Tuning a nanobody against a sulfate transporter's STAS domain

The starting design is a 116-residue nanobody that sits against a mostly helical patch on the STAS domain of high affinity sulfate transporter 1 from Stylosanthes hamata. All structures and binding outcomes here are computed, not measured.

Target: QYPKAAQIPGMLIIRVDSAIYFSNSNYIKERILRWLIDEGAQRTESELPEIQHLITEMSPVPDIDTSGIHAFEELYKTLQKREVQLILANPGPVVIEKLHASKLTELIGEDKIFLTVADAVATY

Starting binder: QLQLVESGGGLVQAGGSMRLSCAASGSISKYLMGWHRQAPGKQRELVAAILGRIEYYDDSVKGRFTISRDNTKNTVYLQMNSLKVEDTAVYYCARLKSLSDGADYWGQGTQVTVSS

Computed backbone of the complex, before any changes:
């Protein structure tokens, strides 16, 4: 739906393709940051608008543990320093339940969690 | 056309600190800027990068090095603490294409030598 070749001005849409546990949470956070940095640099070279929203599509994520939540909290704080909003789209039922039980939904805001990527894109 | 000039290198004892500066001839505020280093006989490797306020570090320097920038002076800094002999290298400032794909512009480099 959002292949790597499609670019929406001001938005970066990425898909997380695995559960997010202690063993891979730092790797996933680092991979997301690398994509944000590289895409940001490419858009500057192409004179495109700066990225203002990072939308993480989470339907492929079957589960997340406390380390995964912490990694996303660290990601949120990093993005806030750069004035980029973190948006979560389409978390599955296990993941959404854990997000609501955690501090992450308080940090990001309930209005930054969307049922679909399309709803998130339409909002911003 | 962009010129990058490093300064601040030299000799330092292990455990010590050093700050590198990179003066740019033009605006760098929107670009991915970074530092690479090259030890004798090794490939040039990314050390740290900054885009806006987002910082990226190689695992070998996390917690010891800090990249920063002053956009009013068009200058990028690398604060290096707790230096180790393996940090000995020529350090290059660069405007990077990406974290993996090298740079559009390189400085001439500044030697950092860490003695035991």
């Amino acid at each position: 739906q959002y292949p790597k070749a499609a670019q929406i001005p001001g938005m970066l849409i990425i898909r997380v393709d695995s559960a997010i546990y202690f063993s891979n949470s730092n790797y996933i956070k680092e991979r997301i940051l690398r994509w944000l940095i590289d895409e940001g640099a490419q858009r500057t070279e192409s004179e495109l608008p700066e990225i203002q929203h990072l939308i993480t599509e989470m339907s492929p994520v079957p589960d997340i543990d406390t380390s995964g939540i912490h990694a996303f909290e660290e990601l949120y704080k990093t993005l806030q320093k750069r004035e980029v909003q973190l948006i979560l789209a389409n978390p599955g039922p296990v993941v959404i339940e854990k997000l609501h039980a955690s501090k992450l939904t308080e940090l990001i805001g309930e209005d930054k969690i969307f049922l679909t990527v399309a709803d998130a894109v339409a909002t911003y | 056309q962009l010129q990058l000039v490093e300064s601040g290198g030299g000799l330092v004892q292990a455990g010590g600190s050093m700050r590198l500066s990179c003066a740019a001839s033009g605006s760098i505020s929107k670009y991915l800027m970074g530092w690479h280093r090259q030890a004798p006989g090794k490939q040039r490797e990314l050390v740290a990068a900054i885009l806006g306020r987002i910082e990226y570090y190689d695992d070998s320097v996390k917690g010891r090095f800090t990249i920063s920038r002053d956009n009013t002076k068009n200058t990028v800094y690398l604060q290096m603490n707790s230096l180790k002999v393996e940090d000995t290298a020529v350090y290059y400032c660069a405007r990077l294409k990406s974290l993996s794909d090298g740079a559009d512009y390189w400085g001439q480099g500044t030697q950092v030598t860490v003695s035991s």

Numbering runs sequentially along each chain, not by an antibody scheme. All three binding loops converge on target Ile37, through Leu32 in CDR1, Leu51, Ile54 and Tyr56 in CDR2, and Leu99 in CDR3. Around this greasy centre, binder Lys62 and Arg95 form salt bridges with target Glu30 and Glu45. Each variant changes the best binder so far, called the incumbent.

Q: Lysine 97 grazes target Ala41, while leucine 99 rests against target Arg34, Ile37 and Asp38. Does changing lysine 97 to isoleucine and leucine 99 to glutamate make the binder less sticky?

A: Yes, it is predicted to be less sticky, so the starting design stays. No reliable pose emerges, though a glutamate would plausibly be unwelcome beside the target's hydrophobic Ile37 and acidic Asp38.

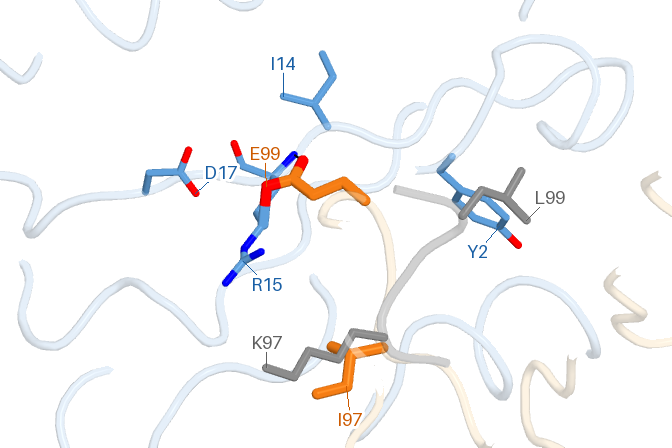
Leucine 99 to glutamate and lysine 97 to isoleucine, with the old binder overlaid on the new pose, old side chains gray, new ones orange, and target Tyr2, Ile14, Arg15 and Asp17 blue. Here and below, any dashes link polar atoms that lie close in one sampled model; a bond that most other predictions lack is treated as absent in the text.

Q: Arginine 53 hydrogen-bonds to the backbone of target Lys81. Does changing arginine 53 to tryptophan, along with the central leucine 99 to methionine, strengthen or weaken the complex?

A: It weakens the modelled complex, and the incumbent stays. Methionine preserves hydrophobic character, but the binder's placement is too uncertain to show what is lost.

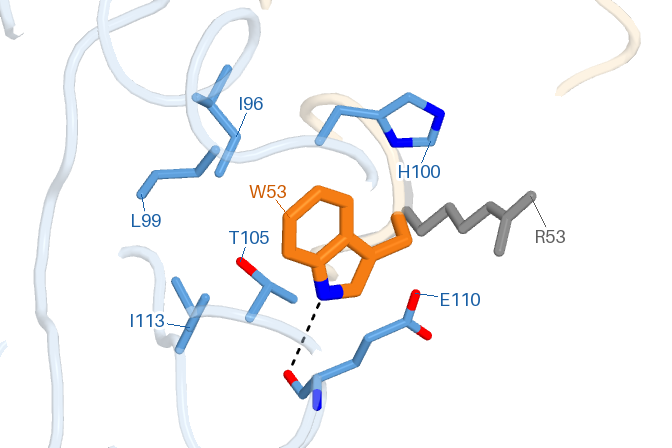
Arginine 53 to tryptophan near target Ile96, Leu99 and His100, with the old binder overlaid on the new pose.

Q: Lysine 30 hydrogen-bonds through its backbone to target Thr44, and lysine 97 brushes target Ala41. Characterise the binding outcome of lysine 30 to leucine with lysine 97 to methionine.

A: Predicted binding is impaired, and neither change is kept. Both remove a positive charge, but without a trustworthy pose the cause remains open.

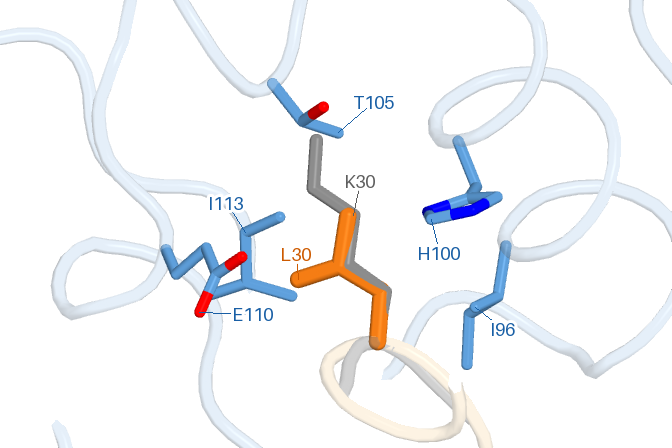
Lysine 30 to leucine near target Ile96, His100 and Thr105, with the old binder overlaid on the new pose.

Q: Arginine 53 leans on target Lys81, and isoleucine 54 on target Ile37, Thr78 and Arg82. True or false: arginine 53 to glycine with isoleucine 54 to tyrosine would boost affinity.

A: False; computed affinity stays about level, and the incumbent holds. The tyrosine additionally reaches target Leu33 and Leu79, but binder Tyr56 loses target Arg34 and binder Lys62 loses target Glu30. Gains and losses may cancel.

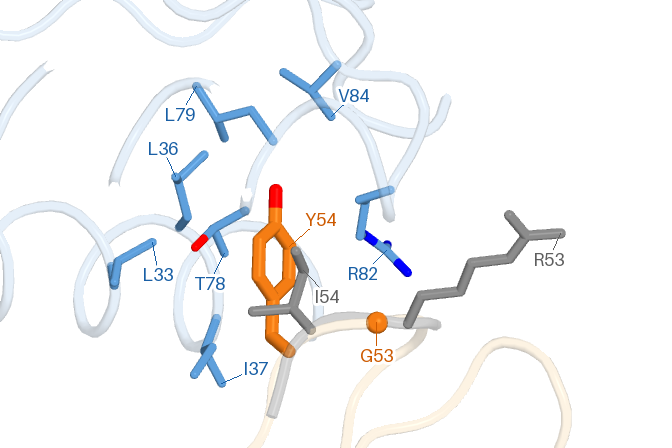
Isoleucine 54 to tyrosine and arginine 53 to glycine, with target Leu33, Ile37, Leu79 and Arg82.

Q: Glycine 52 has no steady contact, while isoleucine 54 touches target Ile37, Thr78 and Arg82. With glycine 52 to arginine and isoleucine 54 to leucine, does the binder become less sticky?

A: No, it is predicted to be slightly stickier and becomes the incumbent. Binder Arg52 forms a salt bridge with target Glu50, and the leucine trades target Thr78 for Leu36. Either the charge pair or the more hydrophobic packing could account for the small gain.

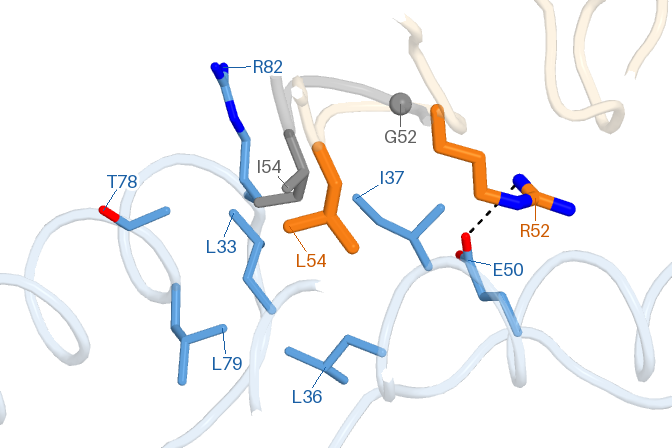
Isoleucine 54 to leucine and glycine 52 to arginine, with target Leu36, Ile37, Glu50 and Arg82.

Q: Leucine 99 covers target Arg34, Ile37 and Asp38, and serine 100 hydrogen-bonds to that arginine. Does leucine 99 to valine with serine 100 to tryptophan strengthen or weaken the complex?

A: It greatly weakens the predicted complex, so both changes are dropped. No dependable pose results; valine may be too short, or tryptophan too bulky.

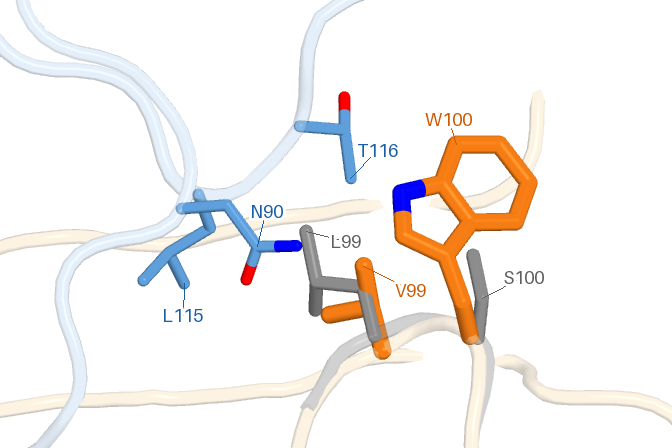
Leucine 99 to valine and serine 100 to tryptophan near target Asn90, Leu115 and Thr116, with the old binder overlaid on the new pose.

Q: Arginine 53 now pairs with target Glu83, and leucine 99 still rests on target Ile37. Characterise the binding outcome of arginine 53 to aspartate with leucine 99 to lysine.

A: Modelled binding is severely impaired, and the incumbent stays. The pose is unresolved, but in the old arrangement both residues might meet like charges: aspartate at target Glu83, lysine at target Arg34.

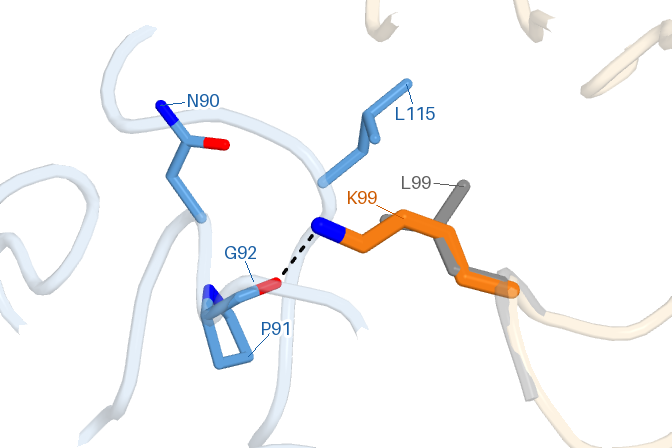
Leucine 99 to lysine near target Asn90, Pro91 and Gly92, with the old binder overlaid on the new pose.

Q: Lysine 30 bonds through its backbone to target Thr44, as leucine 99 does to target Asp38. True or false: lysine 30 to arginine with leucine 99 to tyrosine would boost affinity.

A: False; predicted affinity falls sharply, and the variant is set aside. With no convincing pose, the larger ring is only a suspect, although the arginine is the more conservative change.

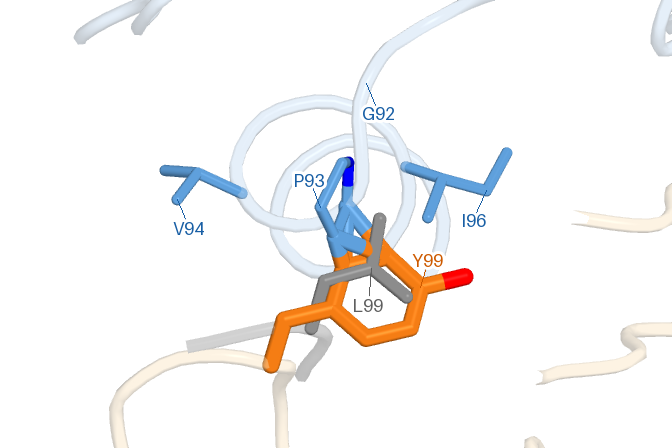
Leucine 99 to tyrosine near target Pro93, Val94 and Ile96, with the old binder overlaid on the new pose.

Q: Arginine 52 pairs with target Glu50, and tyrosine 56 hydrogen-bonds to target Arg34. Do arginine 52 to glutamate and tyrosine 56 to methionine make the binder less sticky?

A: No, it is predicted to be about equally sticky, and the incumbent remains. The glutamate sits near the like charge of target Glu50 but pairs with target Arg82, while methionine lies against target Arg34 and Ile37. Binder Lys30 takes over the bridge to Glu50, and binder Arg95 loses target Glu45. The reshuffled charges seem to balance.

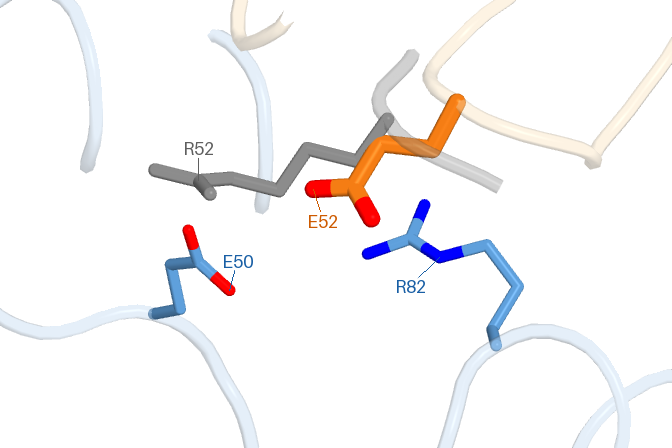
Arginine 52 to glutamate, with target Glu50 and Arg82.

Q: Arginine 53 forms a salt bridge with target Glu83, and serine 98 touches target Asp38. Does arginine 53 to glycine with serine 98 to lysine strengthen or weaken the complex?

A: It strengthens the computed complex, giving a new incumbent. Glycine only skims target Arg82, and lysine contacts Asp38 without a salt bridge, so the contacts don't explain the gain. Extra backbone freedom or a positive charge near the acid might help.

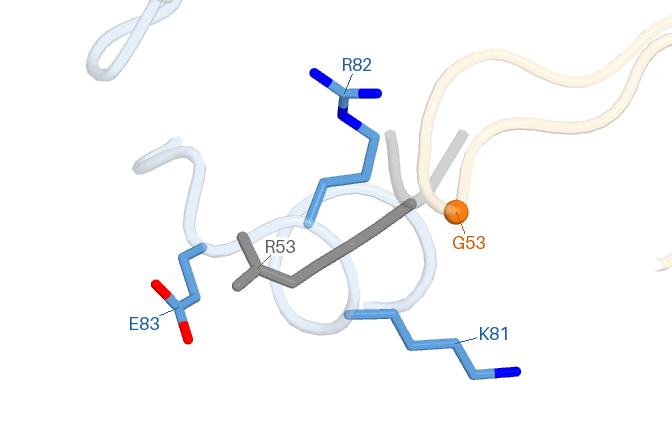
Arginine 53 to glycine, with target Lys81, Arg82 and Glu83.

Q: Leucine 51 lies against target Ile37 and Gly40, and tyrosine 56 hydrogen-bonds to target Arg34. Characterise the binding outcome of leucine 51 to tyrosine with tyrosine 56 to aspartate.

A: Predicted binding improves, and both changes carry forward. Binder Tyr51 keeps the leucine's packing, adds target Ala41, and hydrogen-bonds to target Thr44 and the Gly40 backbone. Binder Asp56 forms a salt bridge with Arg34, although binder Lys62 now sits near that like charge. The target's small glycine and alanine probably leave room for a ring, and an acid suits arginine, but the two contributions cannot be separated.

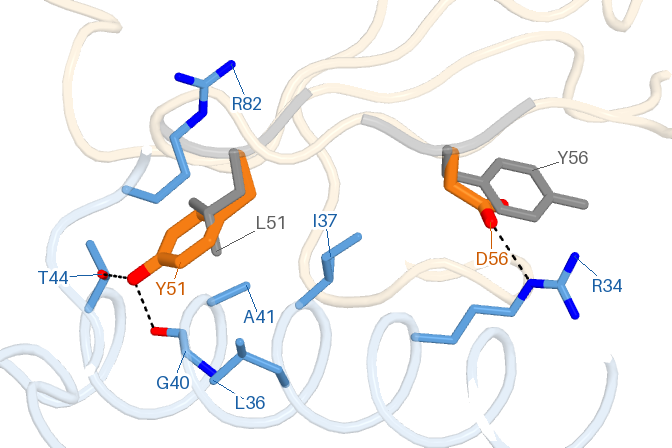
Leucine 51 to tyrosine and tyrosine 56 to aspartate, with target Arg34, Ile37, Gly40, Ala41 and Thr44.

Q: Glycine 102 and alanine 103 make no lasting target contact. True or false: glycine 102 to threonine with alanine 103 to proline would boost affinity.

A: False; expected affinity stays roughly level, and the incumbent holds. Neither new residue engages the target, which likely explains the result despite some contact shifts around target Glu45.

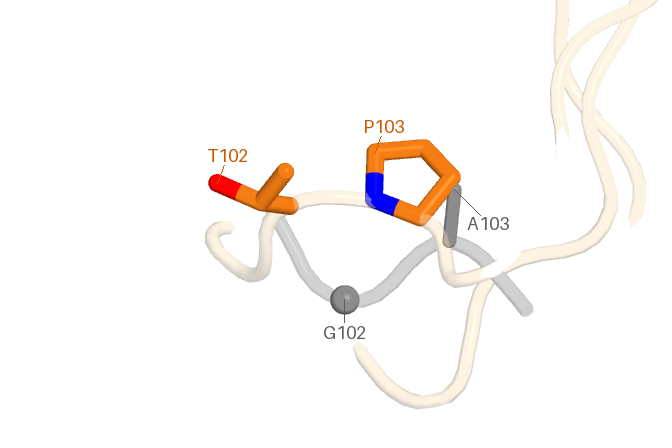
Glycine 102 to threonine and alanine 103 to proline, with no target residue close enough to draw.

Q: In this incumbent, neither serine 100 nor glycine 102 steadily touches the target. With serine 100 to tyrosine and glycine 102 to threonine, does the binder become less sticky?

A: No, it is modelled as about equally sticky, and neither change is kept. The tyrosine merely grazes target Arg34, and the threonine stays clear. Target Arg82 swaps a hydrogen bond with binder Gly53 for one with binder Tyr51, perhaps an even trade.

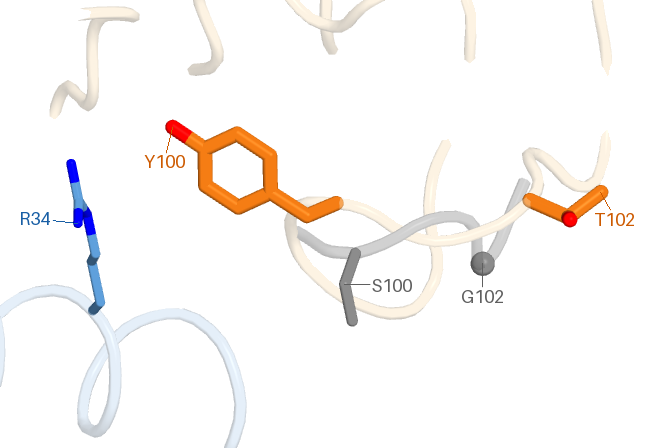
Serine 100 to tyrosine and glycine 102 to threonine, with target Arg34.

Q: Arginine 52 pairs with target Glu50, and the backbone of glycine 53 bonds to target Arg82. Does arginine 52 to glycine with glycine 53 to phenylalanine strengthen or weaken the complex?

A: It weakens the predicted complex, so the incumbent stays. Both interactions disappear, as does binder Leu54's packing against Arg82. Phenylalanine reaches target Lys81 and binder Tyr51 picks up Arg82, apparently too little to compensate.

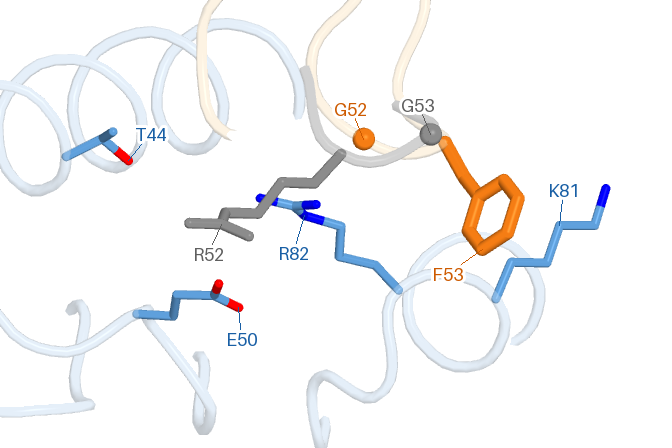
Arginine 52 to glycine and glycine 53 to phenylalanine, with target Glu50, Lys81 and Arg82.

Q: Leucine 32 nestles against target Ile37 and Ala41, while lysine 97 skims target Ala41 and Gln42. Characterise the binding outcome of leucine 32 to tryptophan with lysine 97 to phenylalanine.

A: Computed binding is heavily impaired, and both changes are discarded. Large rings may crowd the target helix, though there is no reliable pose to confirm it.

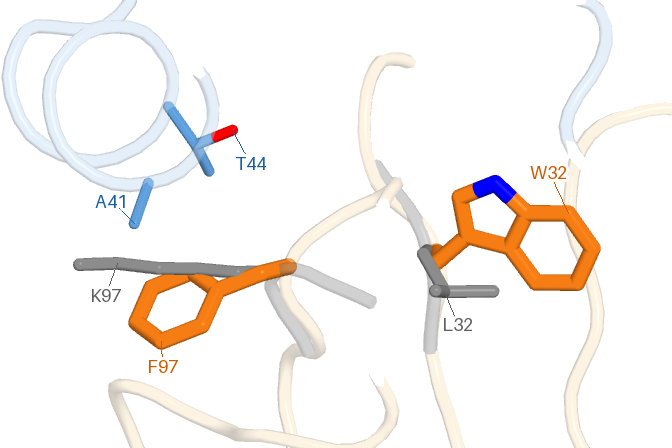
Lysine 97 to phenylalanine and leucine 32 to tryptophan near target Ala41 and Thr44, with the old binder overlaid on the new pose.

The best design overall carries Tyr51, Arg52, Gly53, Leu54, Asp56 and Lys98. It is predicted to bind far better than the start, with moderate confidence in its interface.

Final binder: QLQLVESGGGLVQAGGSMRLSCAASGSISKYLMGWHRQAPGKQRELVAAIYRGLEDYDDSVKGRFTISRDNTKNTVYLQMNSLKVEDTAVYYCARLKKLSDGADYWGQGTQVTVSS

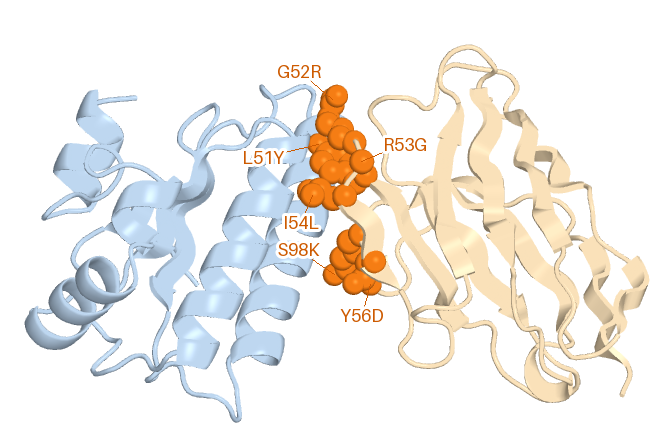
The final complex, with the target pale blue, the binder pale orange and the changed side chains as orange spheres.

The predictions favor a hydrophobic centre around target Ile37, supplied by binder Leu32, Leu54 and Leu99, plus a tyrosine at 51 that both packs and hydrogen-bonds. Around it they favor complementary charges: binder Asp56 with target Arg34, and binder Arg52, Lys62 and Arg95 with target Glu50, Glu30 and Glu45, though some pairings can be reshuffled. Glycine at binder position 53 and lysine at 98 are favored together.

They argue against replacing binder Leu99 or Lys97, or adding bulk at Leu32. Every such variant loses both predicted affinity and a reliable pose, although each carries a second change that may share the blame. Changes at binder positions 102 and 103 offer little, and most of the predicted room for improvement lies in CDR2.